Target, a bacterial DUF1573 domain-containing protein: MLPGEEGRITVRFNTSNYGGRQKRETVRVQTNDPAQPTLRLVVTGKVEKFVELRPAQVRLEGEAGAPLAVEVEILLNKDYPFSILGVQTQRDDAVRTELLEQCNTGENSRCIIRVENLKSTSGRYADTITVLTDNAVRPSFPIPVVGIIH

Starting nanobody (VHH): QVQLVESGGGLVQAGGSLRLACIASGRTRSLYMMAWFRQAPGKEREFVAAINLNTGSTYYGESVKGRFTISRDNAKNTVYLQMNRLKPEDTAVYFCAASNWNLVVPEYEEFYEFWGQGTQVTVSS

Backbone model:
């Protein structure tokens, strides 16, 4: 690069877990300037939150053999409305899902998914629920699950 | 993966009945939905019926509602389509389909990952 020429640096960062938060990344650039062999570039920005989950992680804790289910409230960002097209679990043996309330665009925009434990023996497990949406900006998003069966 | 095999197709007179079966094999524990679609000559593939394998909830296309019944036998990994009061318009190749998604919109064929080869149903006047 000659003095006075314009160069381009591309920075990529993962925003999927940073909705509604400030993200900062530092990039180091090697230069041919003996007084400044390395430059630091700082990139900052605010990442908009696509959804808010209540709870943020599904926790199924209870006794083996007892009925055990929780509800997850999915709160929509007004800027990113969507409807749920389907729900899938990573495992086929841990939890079952049911859409109780489809996403609403009213004053309290939300959807509700019921998550039911399927494990009949004591132990711990993890699973991930994937929600499929009709919004091209975010066609799917995860809901993490942990189970603690006594 | 999942394999689907249809059976029960054939020739029947208008007003008659047929029962189609679809047997799923392979990794069937991950399946949430099974469905029937049909395609008549020169027409696009059309949704017929679907069933949620966990809840038993059923869904029907408007042209078959009240005449067709979808059901399942969990022990045999089999889904049935009971077709009553058949009309010549029901003549088509009937396809079984299955999905790992717990679908809210089960009529859209693009959300089904697994498909059978189809079975011919012909309804004569």
């Amino acid at each position: 690069m000659l003095p006075g020429e314009e160069g381009r640096i591309t920075v990529r960062f993962n925003t999927s877990n940073y909705g509604g938060r400030q993200k900062r990344e530092t990039v180091r650039v090697q230069t041919n300037d003996p007084a400044q062999p390395t430059l630091r570039l700082v990139v900052t920005g605010k990442v908009e939150k696509f959804v808010e989950l209540r709870p943020a992680q599904v926790r199924l804790e209870g006794e083996a053999g007892a009925p055990l289910a929780v509800e997850v409230e999915i709160l929509l960002n007004k800027d990113y409305p969507f409807s749920i097209l389907g729900v899938q679990t990573q495992r086929d043996d841990a939890v079952r899902t049911e859409l109780l309330e489809q996403c609403n665009t009213g004053e309290n925009s939300r959807c509700i998914i019921r998550v039911e434990n399927l494990k009949s023996t004591s132990g711990r497990y993890a699973d991930t629920i994937t929600v499929l949406t009709d919004n091209a900006v975010r066609p799917s998003f995860p809901i993490p699950v942990v189970g603690i069966i006594h | 993966q999942v394999q689907l095999v249809e059976s029960g197709g054939g020739l029947v007179q208008a007003g008659g009945s047929l029962r189609l079966a679809c047997i799923a094999s392979g990794r069937t524990r991950s399946l949430y939905m099974m469905a029937w679609f049909r395609q008549a000559p020169g027409k696009e593939r059309e949704f017929v019926a679907a069933i949620n394998l966990n809840t038993g909830s059923t869904y029907y296309g408007e042209s078959v509602k009240g005449r067709f019944t979808i059901s399942r036998d969990n022990a045999k990994n089999t889904v049935y389509l009971q077709m009553n009061r058949l009309k010549p318009e029901d003549t088509a190749v009937y396809f079984c389909a299955a999905s790992n998604w717990n679908l809210v919109v089960p009529e859209y064929e693009e959300f089904y990952e697994f498909w059978g080869q189809g079975t011919q149903v012909t309804v004569s006047s």

The site lay along two target strands, Leu85 to Gln88 and Val95 to Leu99, with Thr130, Leu132 and the loop residue Asp92 nearby. The binder's CDR3 paired with the backbone of the first strand, CDR1 reached Asp92, and CDR2 met Arg96. Numbering is sequential along each chain and follows no antibody scheme. All structures and outcomes here were computed, and none was measured.

## Design 1: S30Y+Y32F

In the starting binder, Ser30 grazed target Asp92, while Tyr32 lightly touched Thr89 and Val95 to Thr97. Predicted binding was reduced, leaving the starting design as the incumbent. The variant could not be placed reliably, so no contacts explained the loss.

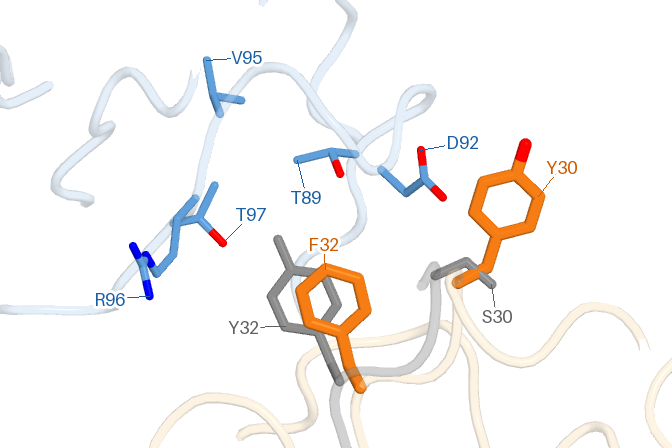
S30Y+Y32F near target Asp92, Arg96 and Thr97, with old side chains gray, new ones orange and target residues blue. Each close-up shows one of several predicted models, with close polar atoms joined by dashes; a bond that most other predictions lack is treated as absent in the text.

## Design 2: R29Q+N102S

Binder Arg29 rested against target Asp92. Binder Asn102 paired backbones with Val87 and hydrogen-bonded to Thr97. The modelled interface deteriorated, and without a dependable pose neither substitution could be singled out.

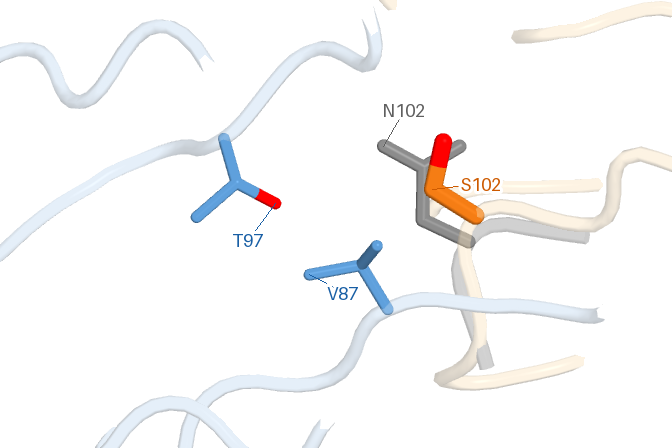
N102S beside target Val87 and Thr97.

## Design 3: N102L+F111L

Leucines replaced binder Asn102, the partner of target Val87 and Thr97, and Phe111, which lay against Leu85 and Leu132. The pair reduced predicted binding. Its position on the target was too uncertain to show why.

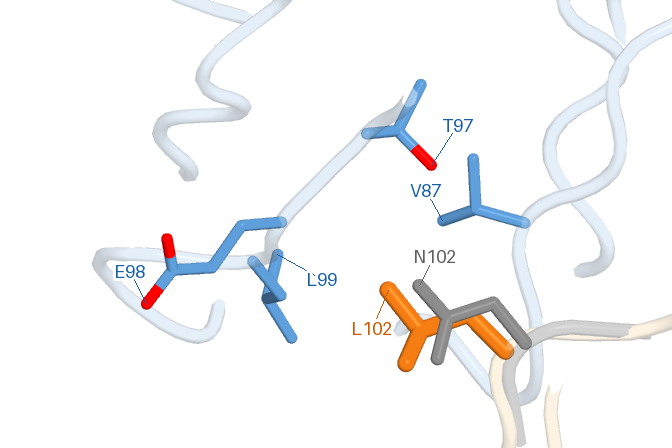
N102L among target Val87, Thr97, Glu98 and Leu99.

## Design 4: W101R+N102Q

Binder Trp101 covered target Gly86, Val87, Gln88, Thr130 and Leu132, next to Asn102's bonds with Val87 and Thr97. Predicted binding was reduced. No trustworthy pose emerged, and loss of the broad indole ring was only one possible cause.

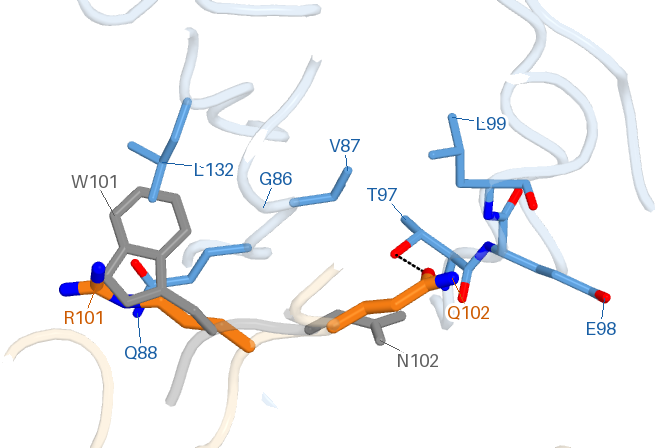
W101R+N102Q with target Gly86 to Gln88, Thr97 to Leu99, and Leu132.

## Design 5: N102M

Binder Asn102, bonded to target Val87 and Thr97, was replaced alone. Predicted binding was essentially unchanged, and the incumbent stayed. Methionine kept the backbone pairing and traded the Thr97 bonds for packing against Val87, Glu98 and Leu99. That packing apparently compensated, so losing the amide need not explain the earlier declines.

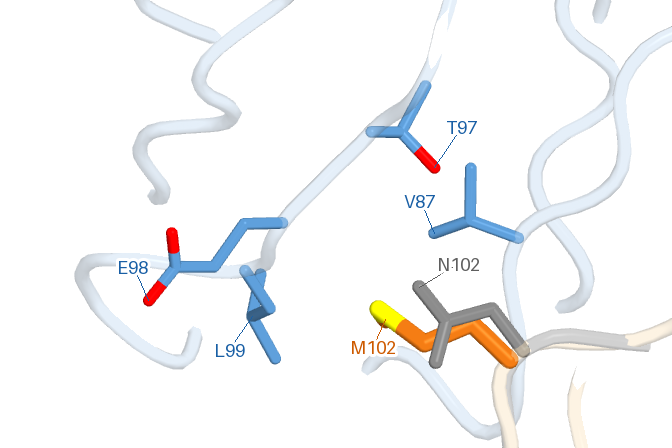
N102M beside target Val87 and Thr97 to Leu99.

## Design 6: V104T

Binder Val104 paired backbones with target Leu85 and leaned against Leu85 and Leu99. The modelled interface improved greatly, making this the incumbent. Threonine kept both Leu85 interactions and added hydrogen bonds to the backbone of Ile84 and Leu85. Similar to valine in shape, it probably succeeded because its hydroxyl satisfied exposed backbone groups.

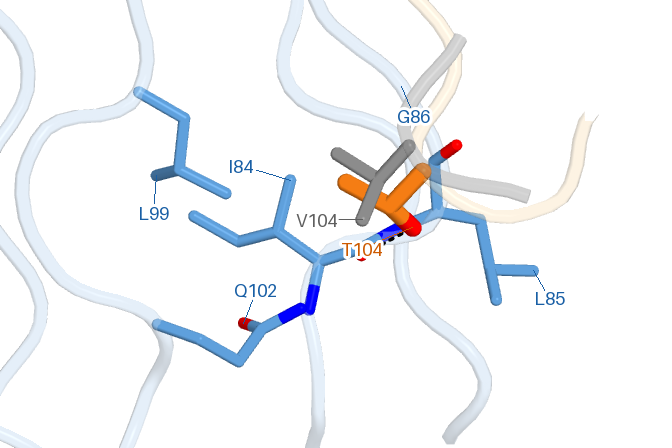
V104T near target Ile84, Leu85 and Leu99.

## Design 7: N54S+E113K

Binder Asn54 lay against target Arg96, and Glu113 brushed Gln88. Predicted binding improved, and both substitutions were carried forward. Ser54 hydrogen-bonded to Arg96, while Lys113 had no lasting contact. Elsewhere, binder Arg29 gained packing with Asp93, Leu31 a backbone bond to Arg96, and Asn100 a bond to Gln88. The smaller serine may have accommodated Arg96 better, though its contribution was not isolated.

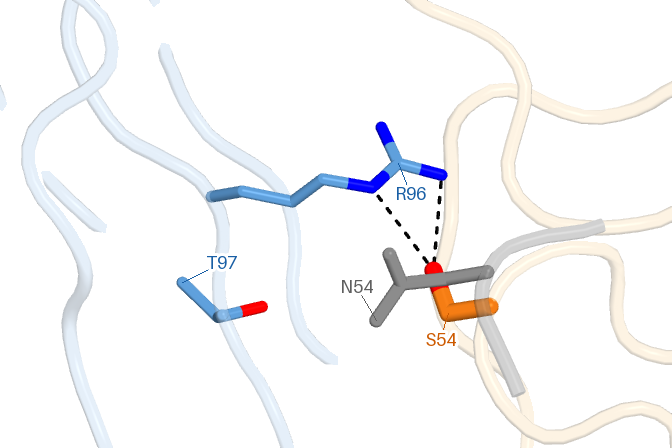
N54S beside target Arg96 and Thr97.

## Design 8: W101F+E110K

Binder Trp101 spanned target Gly86 to Gln88, Thr130 and Leu132, whereas Glu110 had no regular partner. Predicted binding was sharply reduced. Phe101 no longer reached Thr130, and the binder lost Arg29's backbone bond to Arg96 and Asn102's packing against Val87. The smaller ring may have underfilled this patch, although the charge reversal could also have mattered.

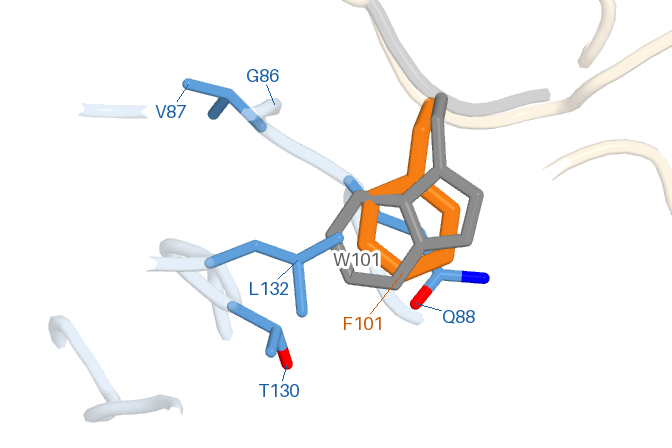
W101F with target Gly86 to Gln88, Thr130 and Leu132.

## Design 9: T55I+L103W

Binder Thr55 only skimmed target Glu98, as Leu103 did Leu85 and Gly86. The modelled interface deteriorated severely, with no reliable placement. Added bulk may have been hard to accommodate, but there were no contacts to confirm it.

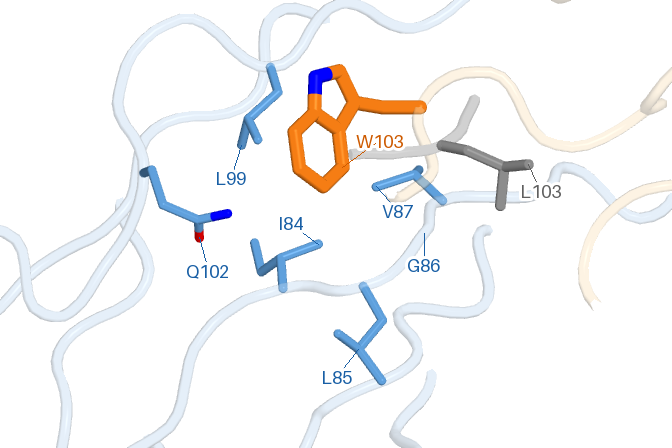
L103W near target Ile84 to Val87 and Leu99.

## Design 10: S54N+T104V

These reversions replaced binder Ser54, bonded to target Arg96, and Thr104, bonded to the Ile84 and Leu85 backbone. A large reduction in predicted binding followed. Both side chains' hydrogen bonds vanished, along with contacts from binder Arg29, Leu31 and Tyr32 to Arg96. This suggested that one or both hydroxyls mattered and that the retained Lys113 could not compensate.

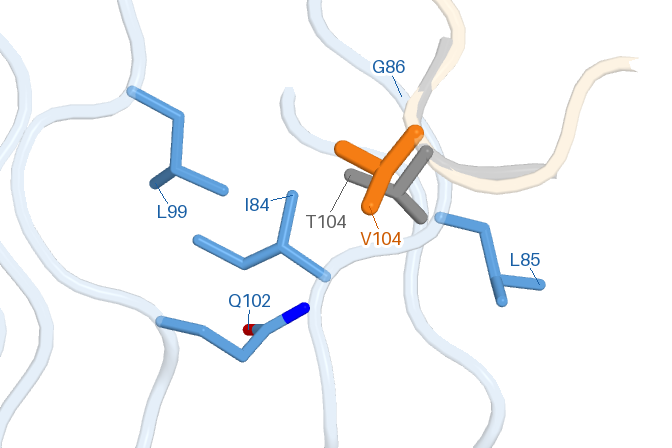
T104V near target Ile84, Leu85 and Leu99.

## Design 11: F111G

In the incumbent, binder Phe111 sat against target Leu132. Removing its side chain greatly reduced predicted binding. Glycine made no stable contact, and although binder Thr104 gained packing with Leu99, Val105 left Leu85 and Ser54 lost its Arg96 bond. The ring probably both covered Leu132 and braced CDR3.

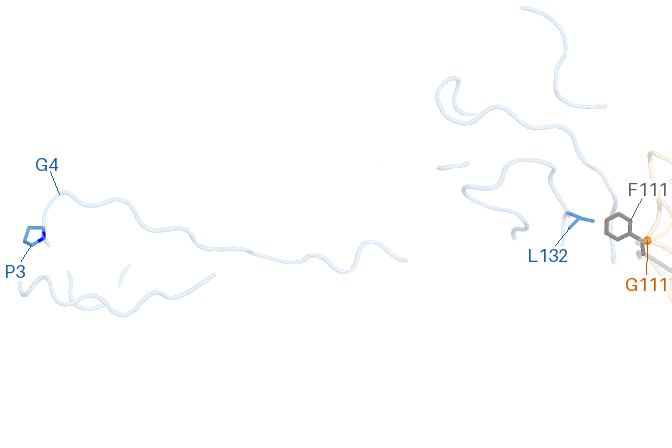
F111G with target Pro3, Gly4 and Leu132.

## Design 12: L31E+E110Y

Binder Leu31 bonded to target Arg96 through its backbone, while Glu110 had no consistent contact. The modelled interface deteriorated markedly. Neither new residue engaged the target. Binder Asn100 gained a backbone bond to Gln88, but Arg27 lost its Asp92 salt bridge and Arg29 its Asp93 and Arg96 contacts. Glu31 may have displaced CDR1, though the two effects were not separated.

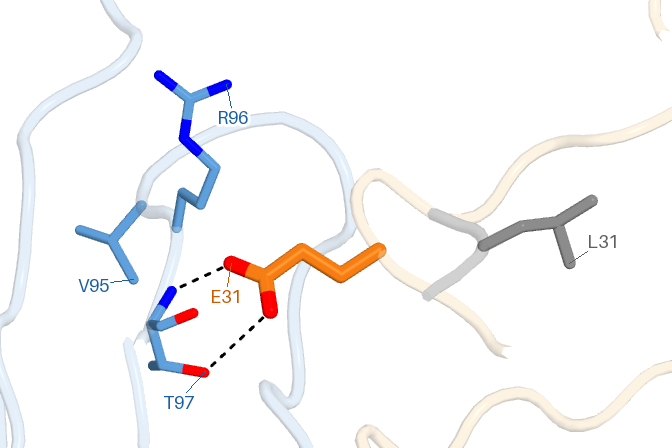
L31E beside target Val95, Arg96 and Thr97.

## Design 13: R29W+N100D

Binder Arg29 bonded to the target's Asp92 backbone, touched Asp93 and held Arg96 through its own backbone. Binder Asn100 hydrogen-bonded to Gln88. Together the substitutions improved predicted binding, giving a new incumbent. Trp29 kept both hydrogen bonds and exchanged the Asp93 contact for packing and another bond with Asp92, while Asp100 still held Gln88. Fuller engagement of Asp92 was a plausible reason, but either substitution could have contributed.

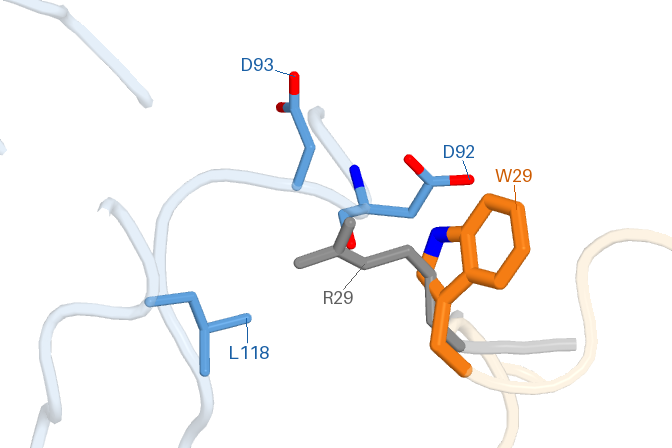
R29W near target Asp92, Asp93 and Leu118.

## Design 14: Y32M

Binder Tyr32 now lay against target Arg96 and hydrogen-bonded to the Thr97 backbone. With methionine, predicted binding was strongly reduced. Met32 found no stable partner, and binder Trp29, Leu31 and Ser54 all lost their Arg96 bonds, although Phe111 regained Leu85. Tyrosine seemed to position Arg96 for its neighbours.

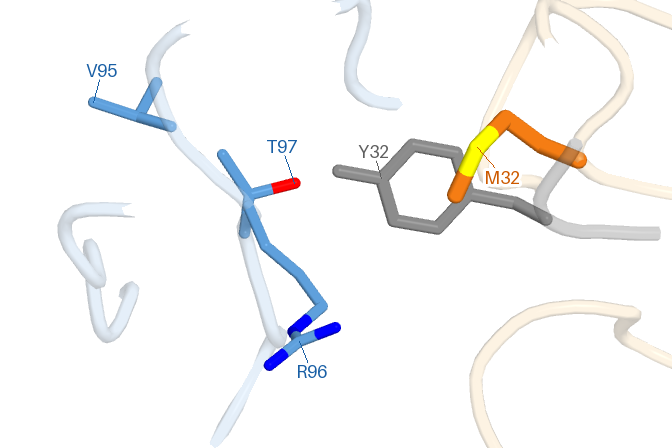
Y32M beside target Val95, Arg96 and Thr97.

## Design 15: S54R+D100Q

Binder Ser54 and Asp100 hydrogen-bonded to target Arg96 and Gln88, respectively. The modelled interface deteriorated greatly. Arg54 brought a positive charge close to Arg96, which lost its bonds to the binder backbone at Trp29 and Leu31. Gln100 merely grazed Val87 and Gln88. Both repulsion and the missing Gln88 bond may have contributed.

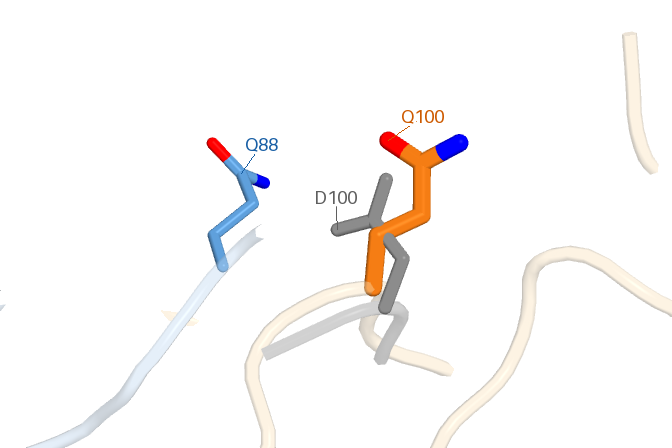
D100Q beside target Gln88.

## Design 16: Y32F+L103E

Binder Tyr32 engaged target Arg96 and the Thr97 backbone, while Leu103 brushed Leu85 and Gly86. Predicted binding fell far below the incumbent's, and the pose was unresolved. Removing the hydroxyl or placing a charge near a nonpolar patch could have been responsible.

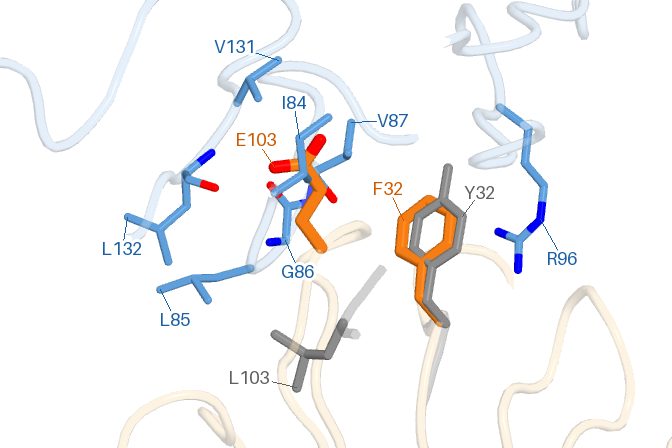
Y32F+L103E laid onto the incumbent's pose, near target Leu85, Gly86 and Arg96.

## The final design and what the target favors

Design 13 was the best overall. It carried R29W+N54S+N100D+V104T+E113K, and its confidently modelled interface was greatly improved over the start.

Final nanobody: QVQLVESGGGLVQAGGSLRLACIASGRTWSLYMMAWFRQAPGKEREFVAAINLSTGSTYYGESVKGRFTISRDNAKNTVYLQMNRLKPEDTAVYFCAASDWNLTVPEYEEFYKFWGQGTQVTVSS

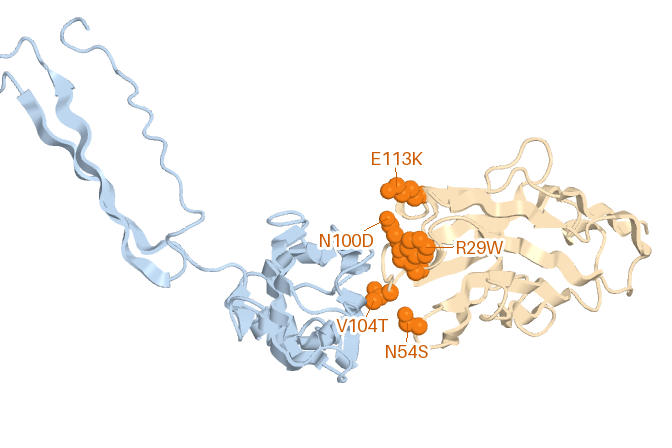
The final complex, with the target pale blue, the binder pale orange and side chains differing from the start as orange spheres.

The predictions favored a CDR3 that paired backbones with target Leu85 and Val87 through binder positions 104 and 102. Threonine at 104 gave the clearest single gain, offering a hydroxyl to the target backbone, while 102 accepted asparagine or methionine. The large aromatics Trp101 and Phe111 covered the patch around target Leu132, Val105 gave Leu85 a nonpolar partner, and a short polar side chain at 100 reached Gln88.

Around target Arg96, the predictions favored binder Tyr32, a small hydrogen-bonding residue at 54 and backbone bonds from 29 and 31, with Arg27 and Trp29 holding target Asp92. They argued against removing the rings at binder positions 32 or 111. Less certainly, because these substitutions came in pairs, they disfavored a smaller ring at 101, positive charge at 54, acid at 31, and bulk or charge at 103.